Editing a nanobody against an EthD domain-containing protein

Target, an EthD domain-containing protein from Chloroflexota (possibly one domain of it): MKLIALYKEPPDPAAFEKAYFNTHLPLIAKVPGLRRTAITRIRRTLVGDGYSLMAEMYFQDDEVFKAAMKSPEMEAAGDNLNSFADGLVTMMFGAE

Starting nanobody, numbered sequentially along the chain: QLQLQESGPGLVKPSETLSLTCTVSGGSIRNGGYYWSWIRQPPGKGLEWIGHIYYFGGTNYNPSLKNRVTISVDTSKNQFSLKLSSVTAADTAVYYCAREDIFERTIDSRGQGTLVTVSS

A model of the two together, with the target as the first chain:
């Protein structure tokens, strides 16, 4: 099971990079049951809406993922995300 | 125990904006496992989903209402709100706020509902 976040080009890319990598990712690392995080810097969108960054957060199974989504650690990560990326994020989850 | 309570005017004039607030108590609106939803039941009809919001943004709306609906969240007050513009008599209904589980895609808690009548 994985959580996927797609980010549109931020109005201030340097400020976004600082907030994302220095604050947001450390908060994500505290989420219970998180097995792996993969970050993709999107070079170019070929068709459709433009994105600049994709994050994938991997969990062992549905029960671990459900508990993680409801955790106070995920709440803190979400609050932080909202402080610098409001309106930029599209989120989804799926199975491998 | 989680409780949801609708509040707002029970009477709205045609062409005006219907505005309701849902206050959540006994639990936090800041939860990644839930949507916060508005549904309604017109007299003599079934339930109609209006839309929902995830607590840090992002909304999905019923396509038939999409042009007239705004759902918003105020996490500091543990509240979320509905605005439905340009109302007509067809918008007369009992309005419910609800918590929707994102995994099961089901309502697992609902307010008691508030009747909103659109009338001149």
């Amino acid at each position: 099971m994985k959580l996927i976040a797609l980010y549109k080009e931020p109005p201030d890319p340097a400020a976004f990079e600082k907030a994302y990598f220095n604050t947001h990712l450390p908060l994500i690392a505290k989420v219970p049951g998180l097995r792996r995080t993969a970050i993709t810097r999107i070079r170019r969108t070929l068709v459709g809406d433009g994105y600049s960054l994709m994050a994938e957060m991997y969990f062992q199974d549905d029960e671990v993922f459900k508990a993680a989504m409801k955790s106070p650690e995920m709440e803190a990560a979400g609050d932080n995300l909202n402080s610098f990326a409001d309106g930029l994020v599209t989120m989804m989850f799926g199975a491998e | 125990q989680l409780q949801l309570q609708e509040s707002g005017p029970g009477l709205v004039k045609p062409s005006e904006t219907l505005s309701l607030t849902c206050t959540v108590s006994g639990g936090s609106i800041r939860n990644g496992g839930y949507y916060w939803s508005w549904i309604r039941q017109p007299p003599g009809k079934g339930l109609e989903w209006i839309g929902h919001i995830y607590y840090f943004g992002g909304t999905n709306y019923n396509p038939s209402l999409k042009n007239r609906v705004t759902i918003s969240v105020d996490t500091s007050k543990n509240q979320f709100s509905l605005k439905l513009s340009s109302v007509t008599a067809a918008d007369t209904a009992v309005y419910y706020c609800a918590r929707e589980d994102i995994f099961e895609r089901t309502i697992d808690s609902r307010g008691q509902g508030t009747l909103v009548t659109v009338s001149s």

All structures and binding changes here are computed predictions, not measurements.

1. The first edit is F56N, in the binder's CDR2, where the phenylalanine rests against target G78, N82 and M91. Incorporating F56N is predicted to leave affinity about the same, so the starting design remains the current lead. The asparagine only grazes target N82, V89 and M91. However, binder Y54 now meets M91 and binder N31 hydrogen-bonds to the backbone of target K70, which may offset the missing ring.

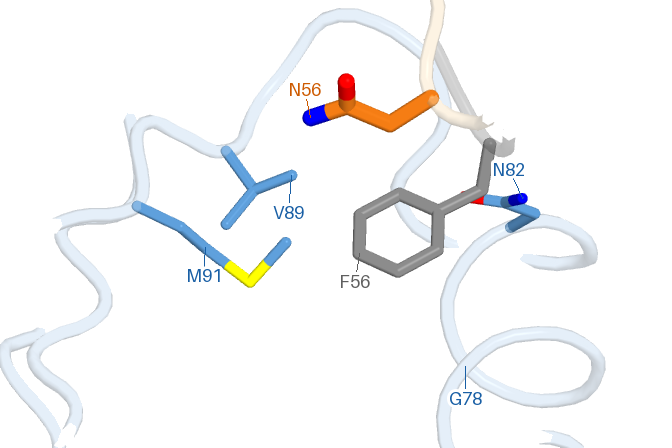
F56N near target G78, N82, V89 and M91, with the old side chain gray, the new one orange and target residues blue. In every panel, a dashed line is a polar contact in that particular model; only those that persist from model to model count as bonds in the text.

2. This candidate pairs F56N with G33F in CDR1, where the glycine just brushes target M69 and K70. Predicted affinity stays about the same, and neither edit is kept. Binder F33 lies against target K66, M69 and K70, and binder F103 reaches target M1 and D62. Losses may cancel those gains: binder G32 gives up its backbone hydrogen bond to M69, while binder Y34 and D101 lose their hold on K70.

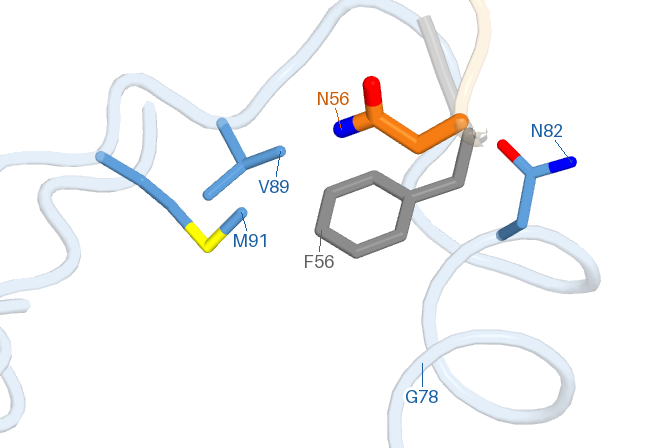
F56N with target G78, N82, V89 and M91.

3. R30W replaces a CDR1 arginine that forms salt bridges with target E75 and D79. Following R30W, the modelled complex shows essentially unchanged binding, and the arginine stays. The tryptophan leans on target E75 and N82, suggesting that a broad ring can roughly make up for the lost charge pairing.

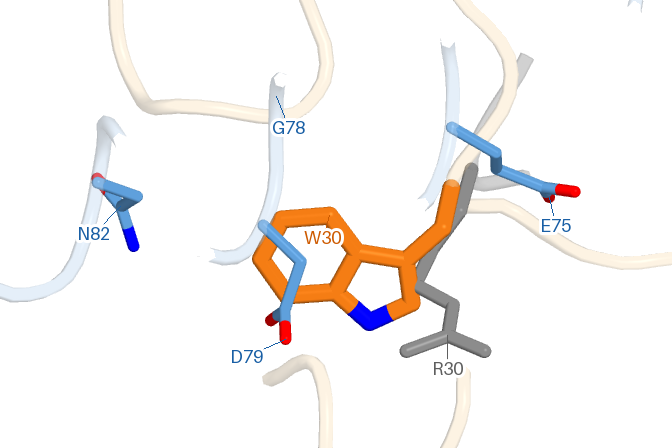
R30W with target E75, G78, D79 and N82.

4. G33A adds a methyl group beside target M69 and K70, while F103L replaces a CDR3 ring nestled among target F65, K66, M69, K70 and F93. This variant shows poorer predicted binding and is dropped. The leucine retains only F65, K66 and F93, the alanine meets K70, and binder D101 switches its salt bridge from K70 to K66. Either edit could be responsible.

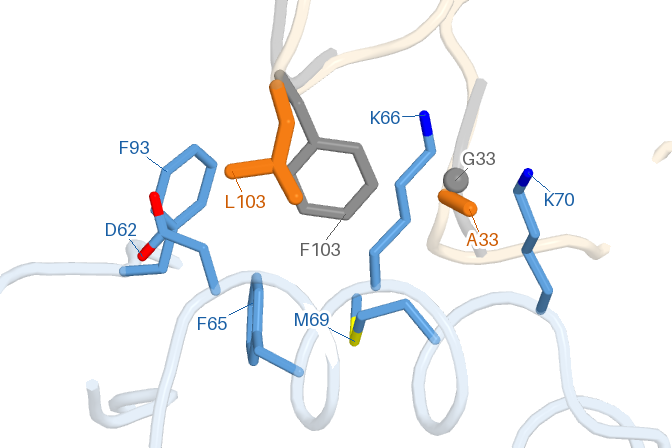
F103L and G33A with target D62, F65, K66, M69, K70 and F93.

5. R30K changes the cation facing target E75 and D79, and I102W enlarges a CDR3 residue touching target F93. The pair is predicted to leave the binder less able to bind, and is not kept. No reliable pose emerges, so contacts cannot explain the result. Tryptophan may be too bulky, or lysine may bridge the acids less well.

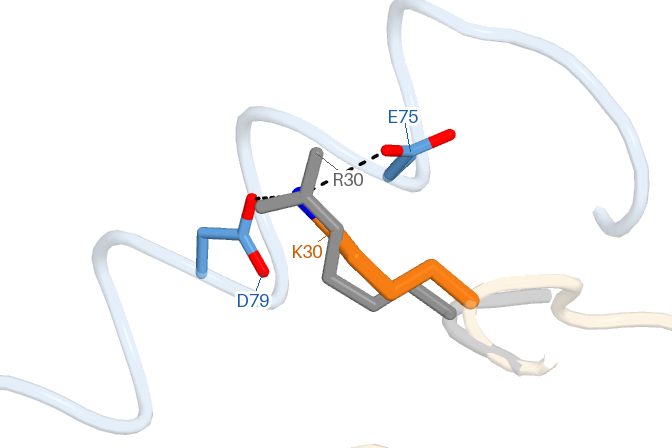
R30K with target E75 and D79.

6. Next come G32S and E104Q. The CDR1 glycine shares a backbone hydrogen bond with target M69, and the CDR3 glutamate forms a salt bridge with target K66. The prediction: a better binder, which becomes the current lead with both edits. The serine sits against M69, the glutamine finds no steady partner, and binder N31 gains a hydrogen bond to the backbone of target K70. A closer CDR1 fit is plausible, but neither edit is tested alone.

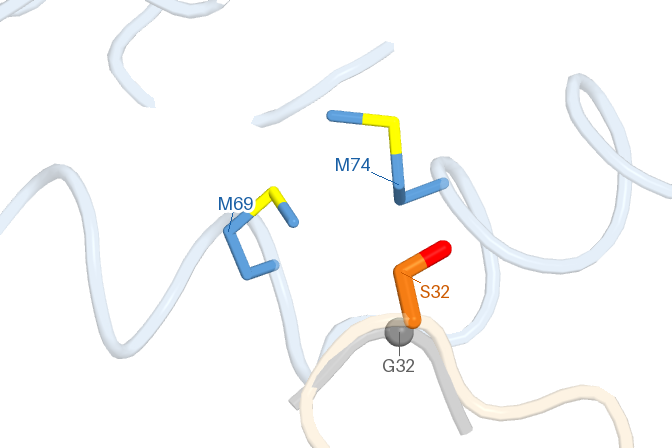
G32S with target M69 and M74.

7. F103Q puts an amide where the ring contacts target F65, K66, M69, K70 and F93. Incorporating F103Q is expected to reduce affinity sharply, so the current lead stands. The variant cannot be placed with confidence. A likely reason is that this patch, including the lysines' carbon chains, is largely nonpolar and offers an amide little in exchange for shedding its water.

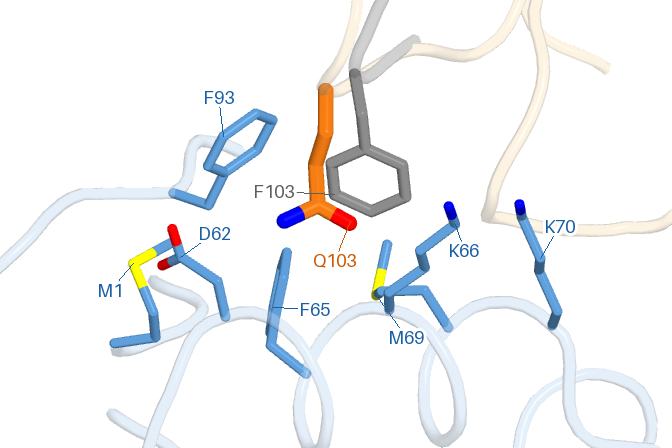
F103Q with target M1, D62, F65, K66, M69, K70 and F93.

8. F103H offers the same patch a smaller, more polar ring. Predicted affinity goes down, and the edit is discarded. The histidine touches target D62 and K66 but no longer lies against F65, M69, K70 or F93. Aromatic character alone seems insufficient here.

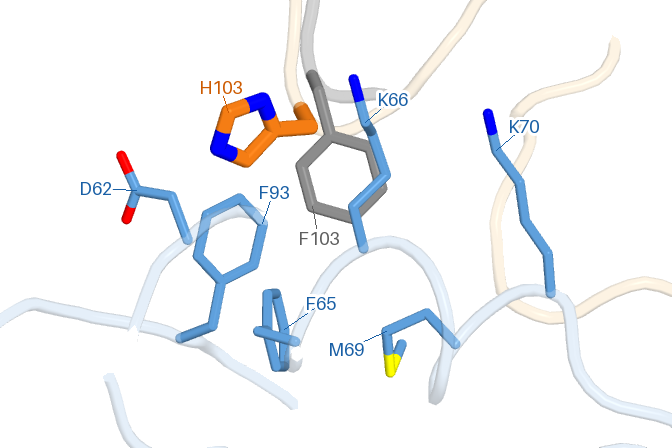
F103H with target D62, F65, K66, M69, K70 and F93.

9. R30N removes the charge paired with target E75 and D79, and F56D replaces a ring that, in the current lead, covers target G78, L81 and M91. Following these edits, the complex shows severely impaired predicted binding, and neither is retained. There is no dependable pose to inspect. Losing salt bridges without compensating bulk could hurt, as could putting a carboxylate on a nonpolar surface.

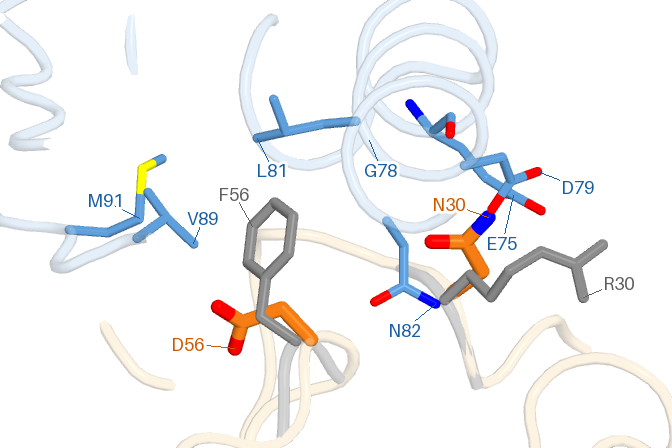
F56D and R30N, laid onto the earlier design's pose, with target E75, G78, D79, L81, N82, V89 and M91.

10. I102N swaps an isoleucine that now only skims target M69 and F93 for a polar residue of similar size. The variant shows poorer predicted binding, so the isoleucine stays. The asparagine makes the same faint contacts, but binder Y55 comes away from target G78, and binder F103 from target K70. The isoleucine may therefore help seat the surrounding loops.

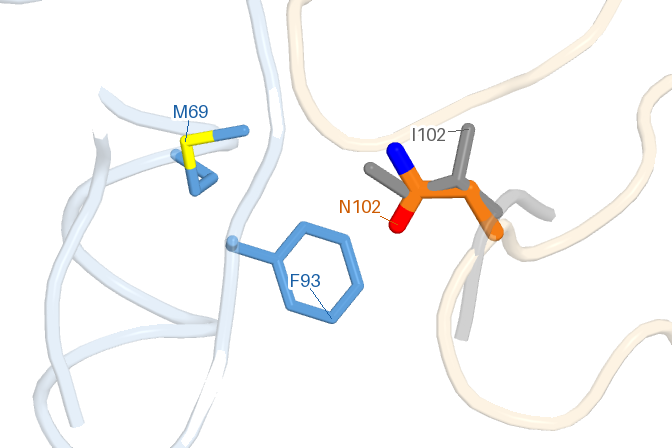
I102N with target M69 and F93.

11. N31I replaces the CDR1 asparagine that touches target K70 and hydrogen-bonds to its backbone, while I102Y places a ring near target M69 and F93. Together they are expected to leave the binder far less able to bind, and both are dropped. The pose is too uncertain to read. Isoleucine has no side-chain hydrogen-bond donor, and tyrosine might crowd the site, but the effects cannot be separated.

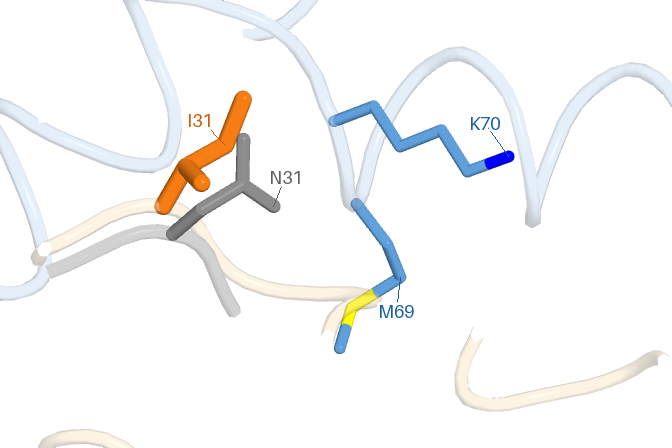
N31I with target M69 and K70.

12. S32Y enlarges the serine beside target M69, and F56Y adds a hydroxyl to the ring over target G78, L81 and M91. The computed result: no real change in binding, and no change of lead. Binder Y32 spreads across target M69, M74, G78 and M91, but binder Y56 keeps only G78, which binder Y55 loses. The loops appear to trade contact with little net benefit.

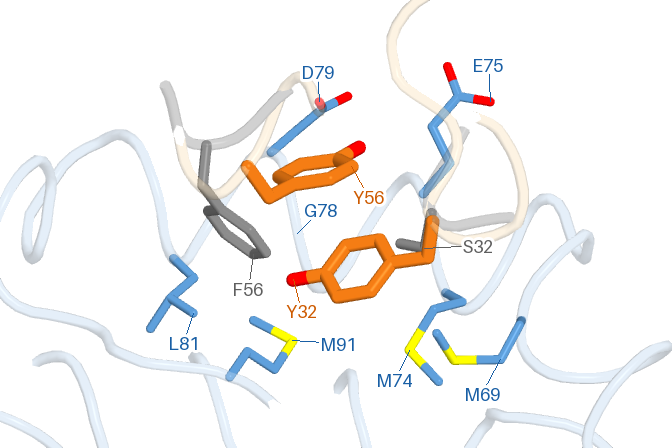
F56Y and S32Y with target M69, M74, E75, G78, D79, L81 and M91.

13. S32V and Y34E alter CDR1 residues resting on target M69 and K70, respectively. Incorporating both is predicted to reduce affinity, and neither is carried forward. The valine reaches target M69 and M74, the glutamate forms a salt bridge with K70, and binder Y55 meets target N82. Binder N31, however, loses both its packing and its hydrogen bond with K70, which may outweigh the new charge pair.

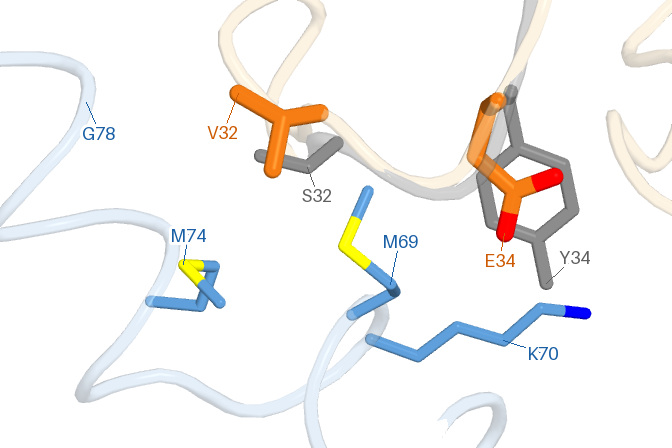
S32V and Y34E with target M69, K70, M74 and G78.

14. F103V puts a small, branched side chain in place of the ring among target F65, K66, M69, K70 and F93. Predicted affinity goes up, making this the current lead. The valine retains F65, K66 and F93, while binder I102 settles onto M69 and binder Q104 touches and hydrogen-bonds to K66. Valine probably preserves the nonpolar contact while letting its neighbours approach. Leucine touches the same target residues in candidate 4, but G33A and a different background cloud that comparison.

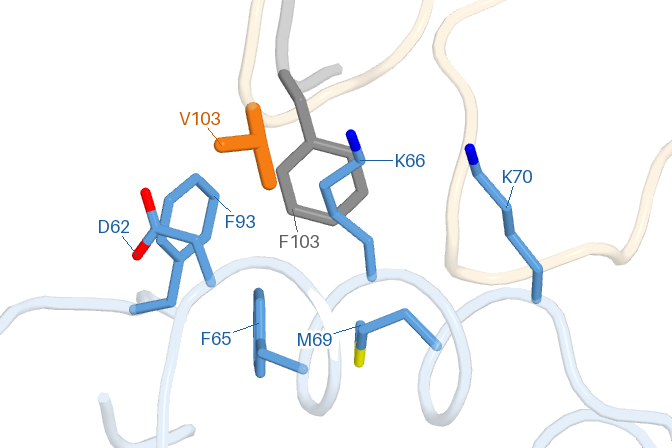
F103V with target D62, F65, K66, M69, K70 and F93.

15. D101E lengthens the CDR3 acid paired with target K70, and Q104E restores glutamate where glutamine hydrogen-bonds to target K66. Following these edits, the modelled complex shows improved binding, and both enter the current lead. Binder E101 gives up the K70 salt bridge to lie along K66, while binder E104 touches K66 and forms a salt bridge with it. Enclosing that lysine may outweigh E104's closeness to the like charges of target D62 and E63, though neither edit can take sole credit.

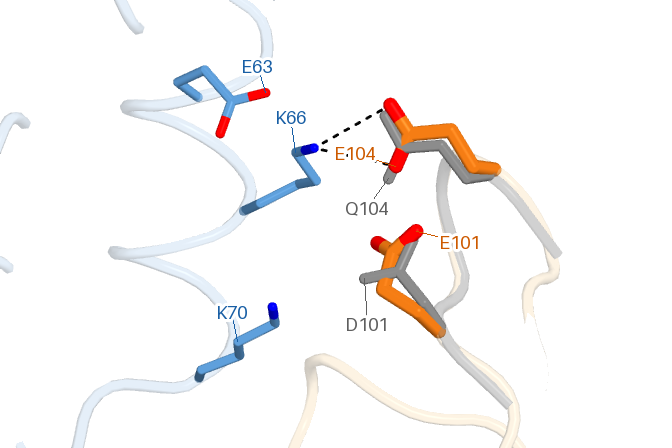
Q104E and D101E with target E63, K66 and K70.

16. Y34N removes the CDR1 ring lying against target K70. The variant shows much poorer predicted binding and is not kept. The asparagine has no lasting target contact, and binder N31 loses its hydrogen bond to the K70 backbone. New contacts from binder F56 to target N82 and binder I102 to target F65 do not compensate. As in candidate 13, the tyrosine seems to help hold CDR1 around K70.

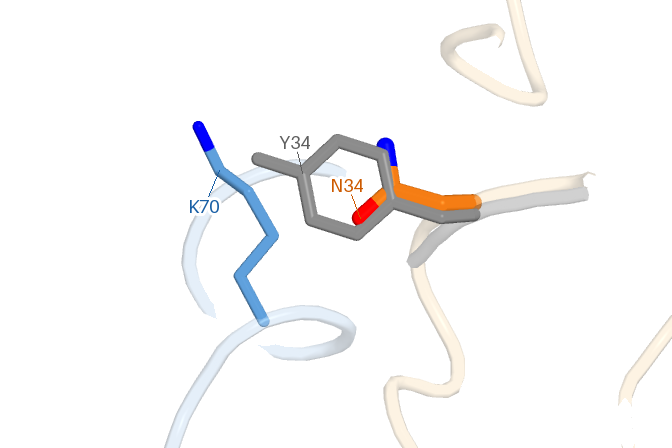
Y34N with target K70.

The best design overall is candidate 15, with a confidently modelled interface and far better predicted binding than the start. It carries G32S, D101E and F103V, with position 104 back at its original glutamate.

Final sequence: QLQLQESGPGLVKPSETLSLTCTVSGGSIRNSGYYWSWIRQPPGKGLEWIGHIYYFGGTNYNPSLKNRVTISVDTSKNQFSLKLSSVTAADTAVYYCAREEIVERTIDSRGQGTLVTVSS

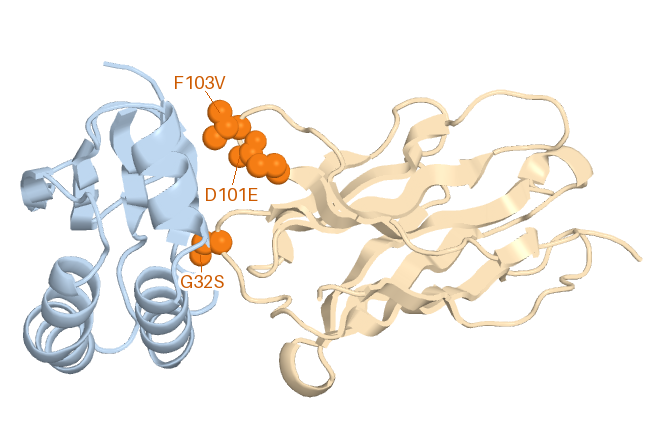
The whole final complex, with the target pale blue, the binder pale orange and side chains that differ from the start as orange spheres.

The predictions favor a binder that covers the nonpolar surface around target F65, M69 and F93 while engaging the helical lysines K66 and K70. In CDR3, that means modestly sized hydrophobic side chains, I102 and V103, flanked by glutamates at 101 and 104 that meet target K66. In CDR1, they favor Y34 against target K70, N31 bonded to that lysine's backbone, and serine at 32 beside target M69, though the evidence for 31 and 32 comes from paired edits.

There is more latitude at binder R30, which pairs with target E75 and D79 but can give way to tryptophan, and at binder F56, which covers target G78, V89 and M91 but tolerates asparagine. The predictions argue against polar residues at binder 102 or 103 and against losing the ring at 34. Large aromatics at 102, isoleucine at 31, and asparagine at 30 with aspartate at 56 also deserve caution, although each appears only in a double edit.